Client: The target is DNA-directed RNA polymerase subunit Rpo4 from Candidatus Micrarchaeota: MIDKAVRSNRPATLAEVAEILEKRKEEGELGFEQQTTLAYATKYAKLSKKKAAELMEELQKKDKIKPAVAAKIADILPKNSDQIRLIFANERYSLSSAEIEEVLKIVEKYRK

The starting nanobody, numbered sequentially, is: QVQLVESGGGLVQAGGSLRLSCAVSGRTSDILLVGWFRQAPGKEREFVATINTLIGNTLYADSVKGRFTISRDTAKNMVFLQMNSLKIEDTALYYCAVKLLGLHFSPTDASFYDYWGQGTQVTVSS

Consultant: All the structures and effects here are computed predictions, judged at the binding interface rather than measured.

Client: What does S29P/G102N do? The nanobody's S29, in CDR1, grazes target Y44, and its G102, in CDR3, grazes target Y40.

Consultant: This variant is predicted to bind better and becomes the template for further substitutions. P29 makes no lasting contact, N102 still only brushes Y40, and binder L103 trades target L14 for T37. Either substitution might help by restricting loop flexibility.

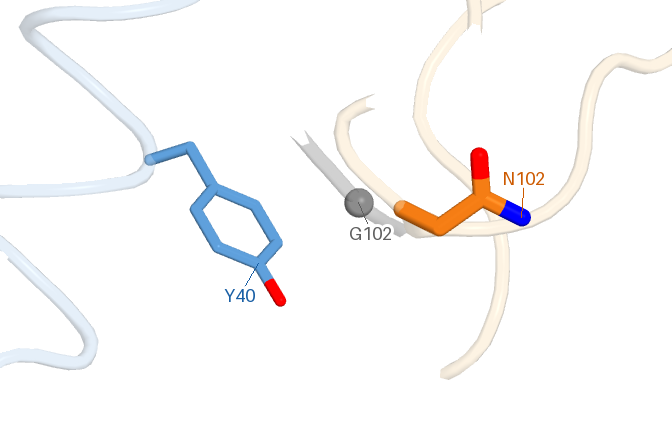
G102N beside target Y40, with the old residue gray, the new one orange and the target blue. In every panel, a dashed line is a polar contact in that particular model; the description keeps to bonds found in a majority of the models.

Client: And T50H/P107Y? T50 in CDR2 and P107 in CDR3 both rest against target F32, and P107 also meets target E33.

Consultant: It is expected to be a far weaker binder. No reliable binding arrangement emerges, perhaps because the larger rings crowd F32.

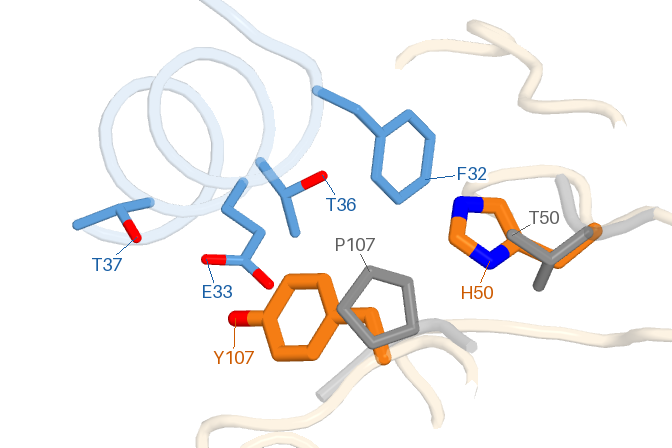
T50H/P107Y laid onto the template's pose, near target F32, E33, T36 and T37.

Client: What about L103Y, in CDR3, where leucine lies against target T37 and Y40?

Consultant: The variant is predicted to bind much worse. Its placement is uncertain, but tyrosine may be too long or polar for this spot.

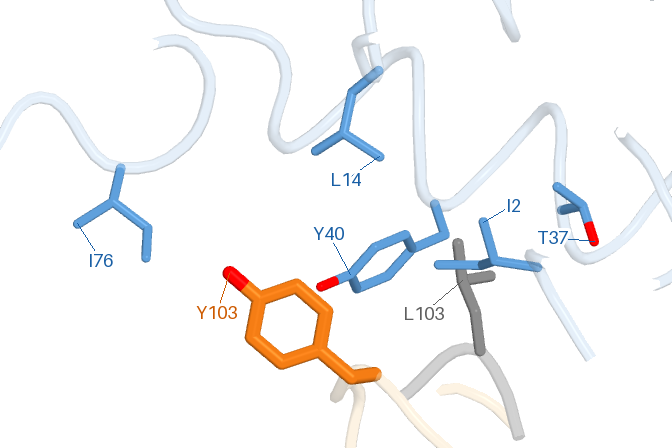
L103Y with target L14, T37 and Y40 among the surrounding residues.

Client: N57H/L103D changes that leucine along with N57 in CDR2, which touches target F32 and hydrogen-bonds to target Q35. How does it fare?

Consultant: A much weaker binder is expected, with no dependable model of the complex. Burying a charge in leucine's place is a plausible cost, though histidine may contribute.

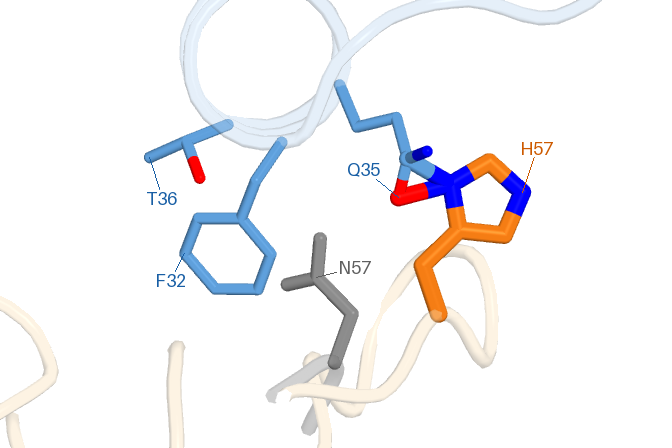
N57H near target F32, Q35 and T36.

Client: And L54G/L101F? L54 in CDR2 contacts target A39 and Y40, while L101 in CDR3 contacts target Y40 and Y44.

Consultant: This pair is predicted to bind far worse. The contacts are unresolved. Glycine removes a hydrophobic side chain and phenylalanine may crowd the tyrosines, so either could be responsible.

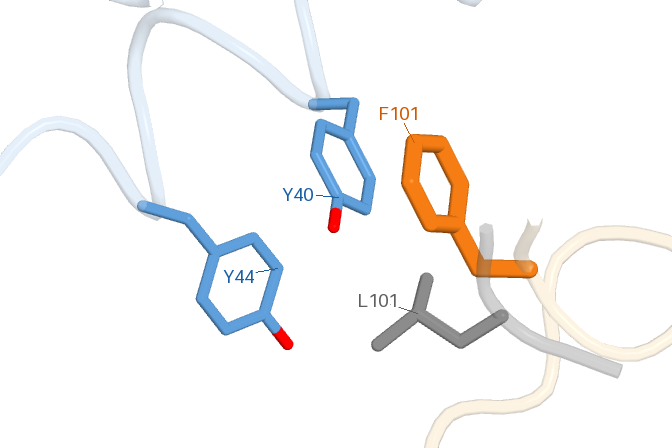
L101F laid onto the template's pose, beside target Y40 and Y44.

Client: What does L54F do alone, at that contact with target A39 and Y40?

Consultant: It is expected to be a much weaker binder. The nanobody cannot be placed with confidence, and I suspect the ring is too bulky against this helix.

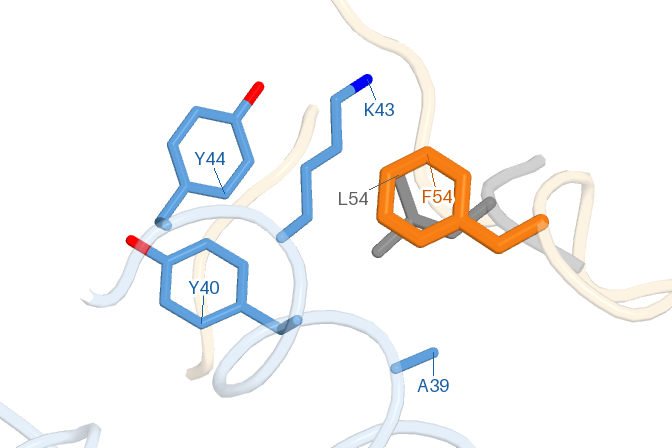
L54F near target A39, Y40, K43 and Y44.

Client: How about L59I/L103E? L59 in CDR2 leans on target F32, and L103 on target T37 and Y40.

Consultant: The prediction is that it binds far worse. There is no trustworthy geometry to inspect. An acid may again be unwelcome at 103, but its effect is not isolated.

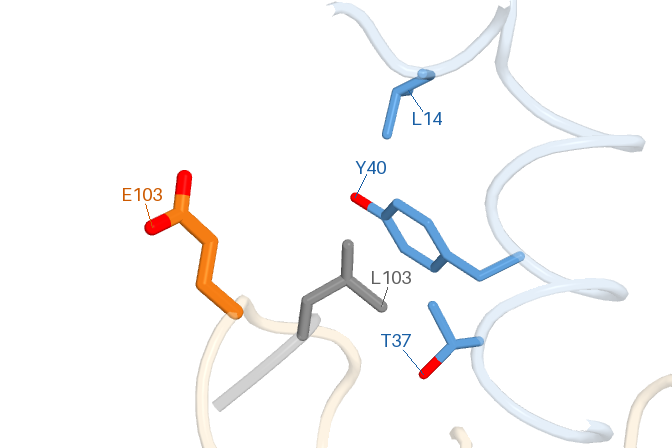
L103E laid onto the template's pose, near target L14, T37 and Y40.

Client: And F105L? That CDR3 ring lies against target E33 and T36.

Consultant: This variant is predicted to bind much worse. Its position on the target is unclear, though leucine probably cannot cover the surface that the flat ring does.

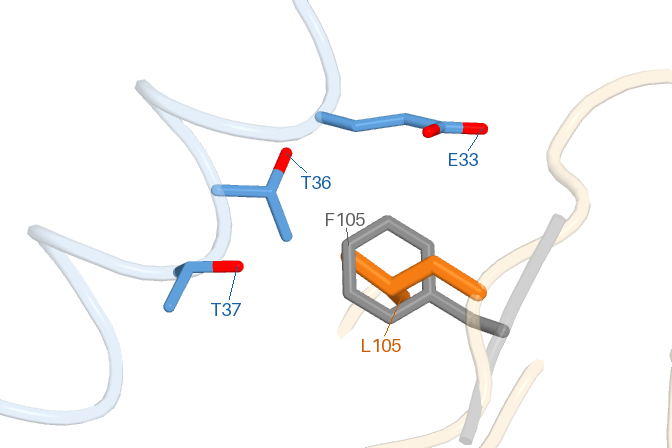
F105L near target E33, T36 and T37.

Client: What happens with P29K/L101A? P29 has no stable partner, and L101 meets target Y40 and Y44.

Consultant: It is expected to be a stronger binder and becomes the template. K29 makes no lasting contact, A101 still reaches both tyrosines, and binder L54 gains target K43. A smaller residue at 101 may let the surfaces settle together, although lysine could also contribute.

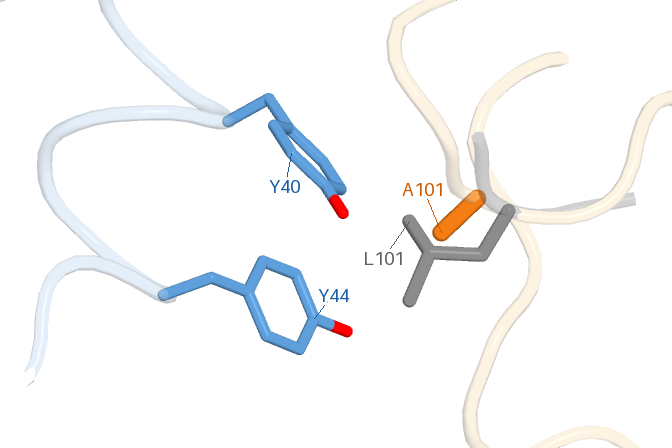
L101A beside target Y40 and Y44.

Client: And L33F/L103V? L33 in CDR1 touches target F32, and L103 now touches target L14, T37 and Y40.

Consultant: A far weaker binder is expected. With no convincing complex, I can only suggest that phenylalanine crowds F32 or that valine lacks leucine's reach.

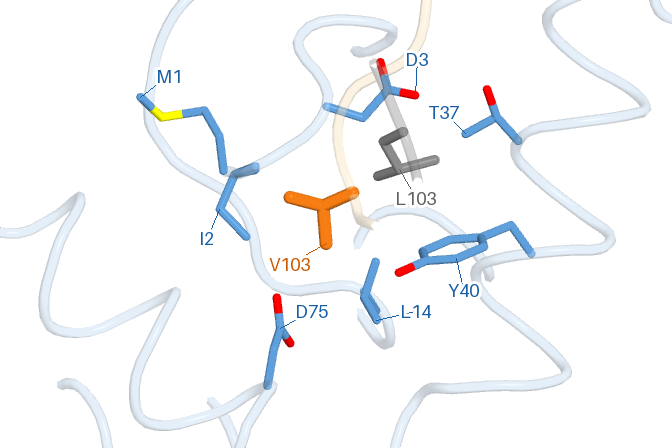
L103V amid target residues including L14, T37 and Y40.

Client: What about L54I? The leucine currently contacts target A39, Y40 and K43.

Consultant: This variant is predicted to bind better, so it is the new template. I54 keeps A39 and K43 but loses Y40, so the contacts alone don't explain the gain. Branching nearer the backbone may suit the loop's shape.

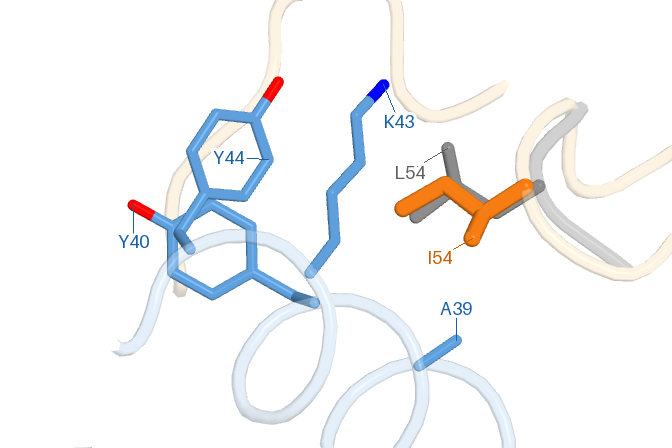
L54I beside target A39, Y40, K43 and Y44.

Client: And L59V/P107Y? Both original residues border target F32, with P107 also against target E33.

Consultant: It is predicted to bind worse. Both replacements keep the same partners, so the cause is unclear, though losing proline's rigidity or leucine's length could loosen the fit.

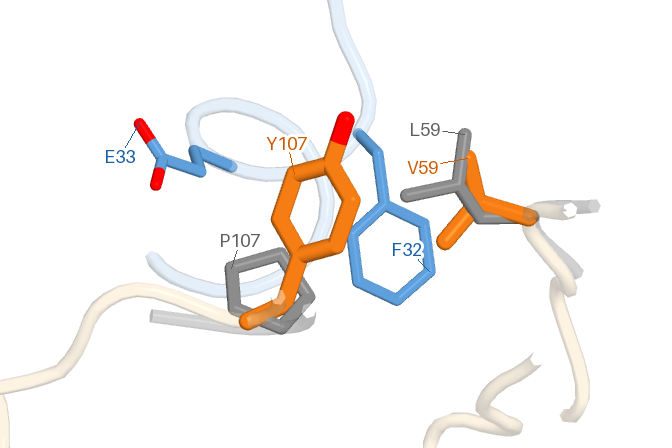
L59V/P107Y beside target F32 and E33.

Client: L33I/T50S also changes two residues touching target F32. What is the result?

Consultant: It is expected to be a much weaker binder. Conservative as the substitutions are, no reliable arrangement emerges, which suggests that the pocket around F32 depends on precise shape.

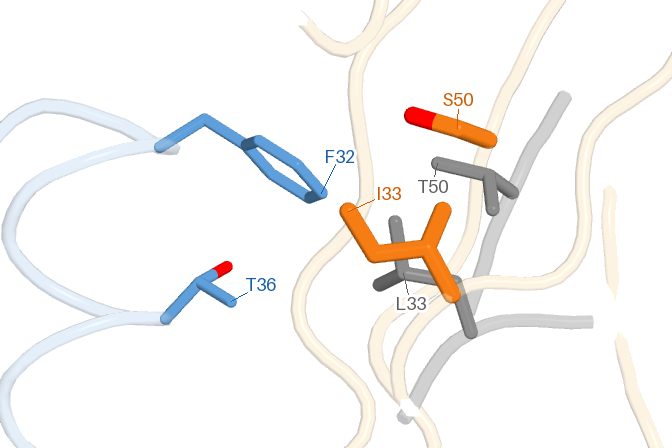
L33I/T50S near target F32 and T36.

Client: How about I54L/N57K? I54 contacts target A39 and K43, while N57 touches target F32 and hydrogen-bonds to target Q35.

Consultant: It is predicted to bind about equally well, and the template stays. L54 regains target Y40, and K57 lies against F32 and Q35 without the hydrogen bond. Binder N52 picks up target F32, while binder A101 loses target Y44. Since I54L undoes a favorable substitution, lysine seems tolerated and may even compensate.

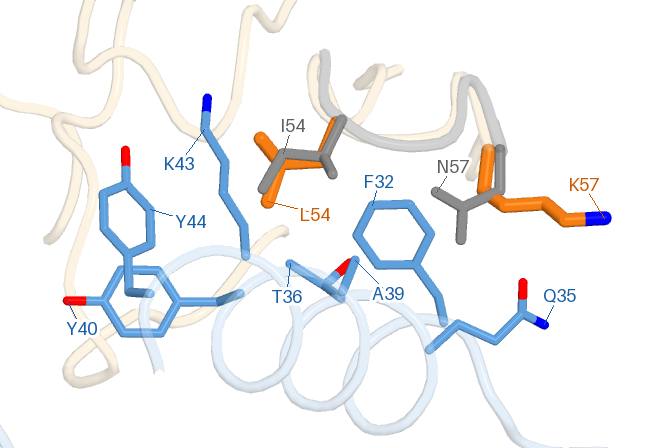
I54L/N57K with target residues including F32, Q35, A39, Y40 and K43.

Client: And L33G alone, at its contact with target F32?

Consultant: The variant is predicted to bind far worse. Its docking is uncertain, but removing the side chain probably takes away one wall of the F32 pocket.

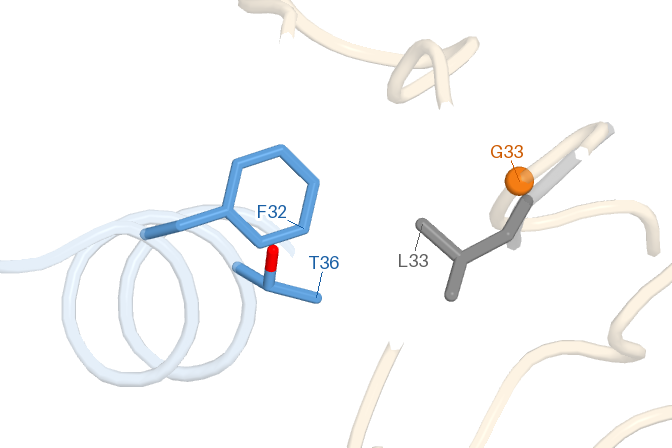
L33G near target F32 and T36.

Client: What of I55Y/P107H? I55 in CDR2 sits against target Q35 and A39, and P107 against target F32 and E33.

Consultant: A much weaker binder is expected, with no clear binding mode. Either new ring might be too large for its site.

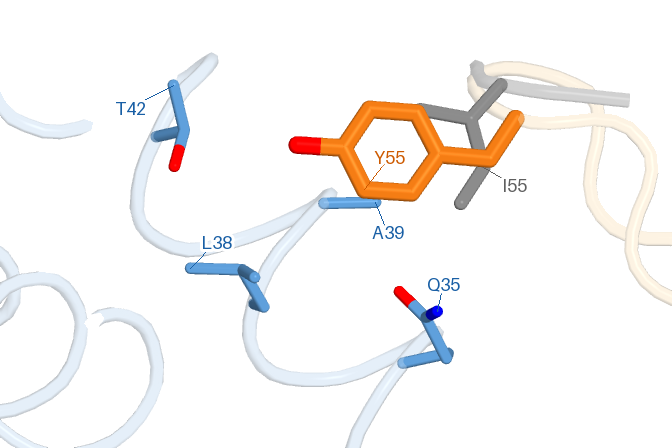
I55Y near target Q35, L38, A39 and T42.

Client: And T50E/S106L? T50 meets target F32, while S106 in CDR3 just brushes target M1.

Consultant: This one is predicted to bind much worse. The new contacts cannot be established. A charge beside the nonpolar F32 ring is my main suspect, but S106L cannot be excluded.

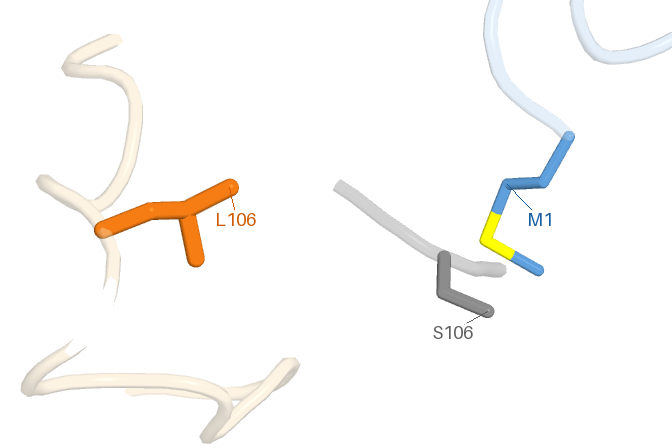
S106L laid onto the template's pose, beside target M1.

Client: What does N102F/F105M do? N102 skims target Y40, and F105 covers target E33 and T36.

Consultant: It is expected to be a far weaker binder. F102 still only skims Y40, and M105 keeps T36 but loses E33. Binder D30 loses a hydrogen bond to target Y44, and binder L103 loses target T37. Together with F105L, this suggests that the ring at 105 matters, although N102F may share the blame.

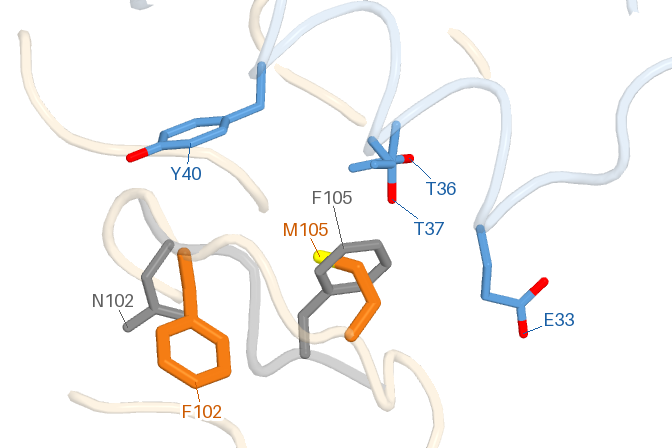
N102F/F105M near target E33, T36, T37 and Y40.

Client: Which design is best overall?

Consultant: The template carrying S29K/L54I/L101A/G102N is predicted to bind far better than the starting nanobody, with moderate confidence in its modelled interface. Its sequence is: QVQLVESGGGLVQAGGSLRLSCAVSGRTKDILLVGWFRQAPGKEREFVATINTIIGNTLYADSVKGRFTISRDTAKNMVFLQMNSLKIEDTALYYCAVKLANLHFSPTDASFYDYWGQGTQVTVSS

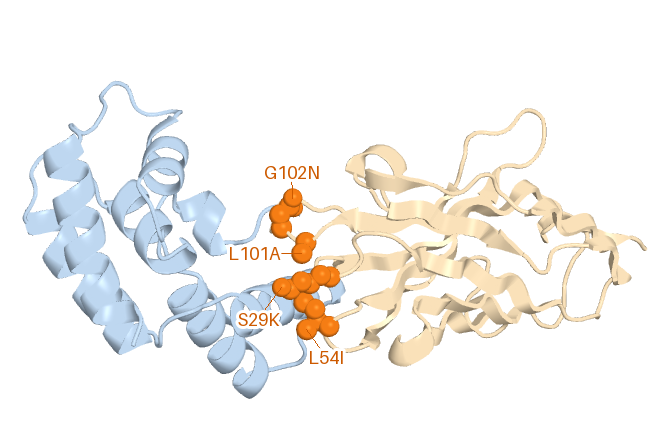
The final complex, with the target pale blue, the binder pale orange and the substituted side chains as orange spheres.

Client: So what does this target want from a binder?

Consultant: The predictions favor a closely fitted, largely hydrophobic surface along the helical stretch from target F32 to Y44. Binder L33, T50, N57, L59 and P107 surround target F32 and are best kept, though lysine appears acceptable at 57. Binder F105 seems to need its ring against target E33 and T36, and leucine is favored at 103, against target T37 and Y40.

Farther along, isoleucines at binder 54 and 55 suit the area around target A39, and a small alanine suffices at 101 beside the target's tyrosines. Binder L32 also touches target T36, and binder D30 and N52 hydrogen-bond to target Y44 and T36 respectively, though no variant tests these positions.

The predictions argue most directly against phenylalanine at 54, tyrosine at 103, glycine at 33 and leucine at 105. Acids at 50 or 103 and new rings around target F32 also look unfavorable, but that evidence comes only from paired substitutions.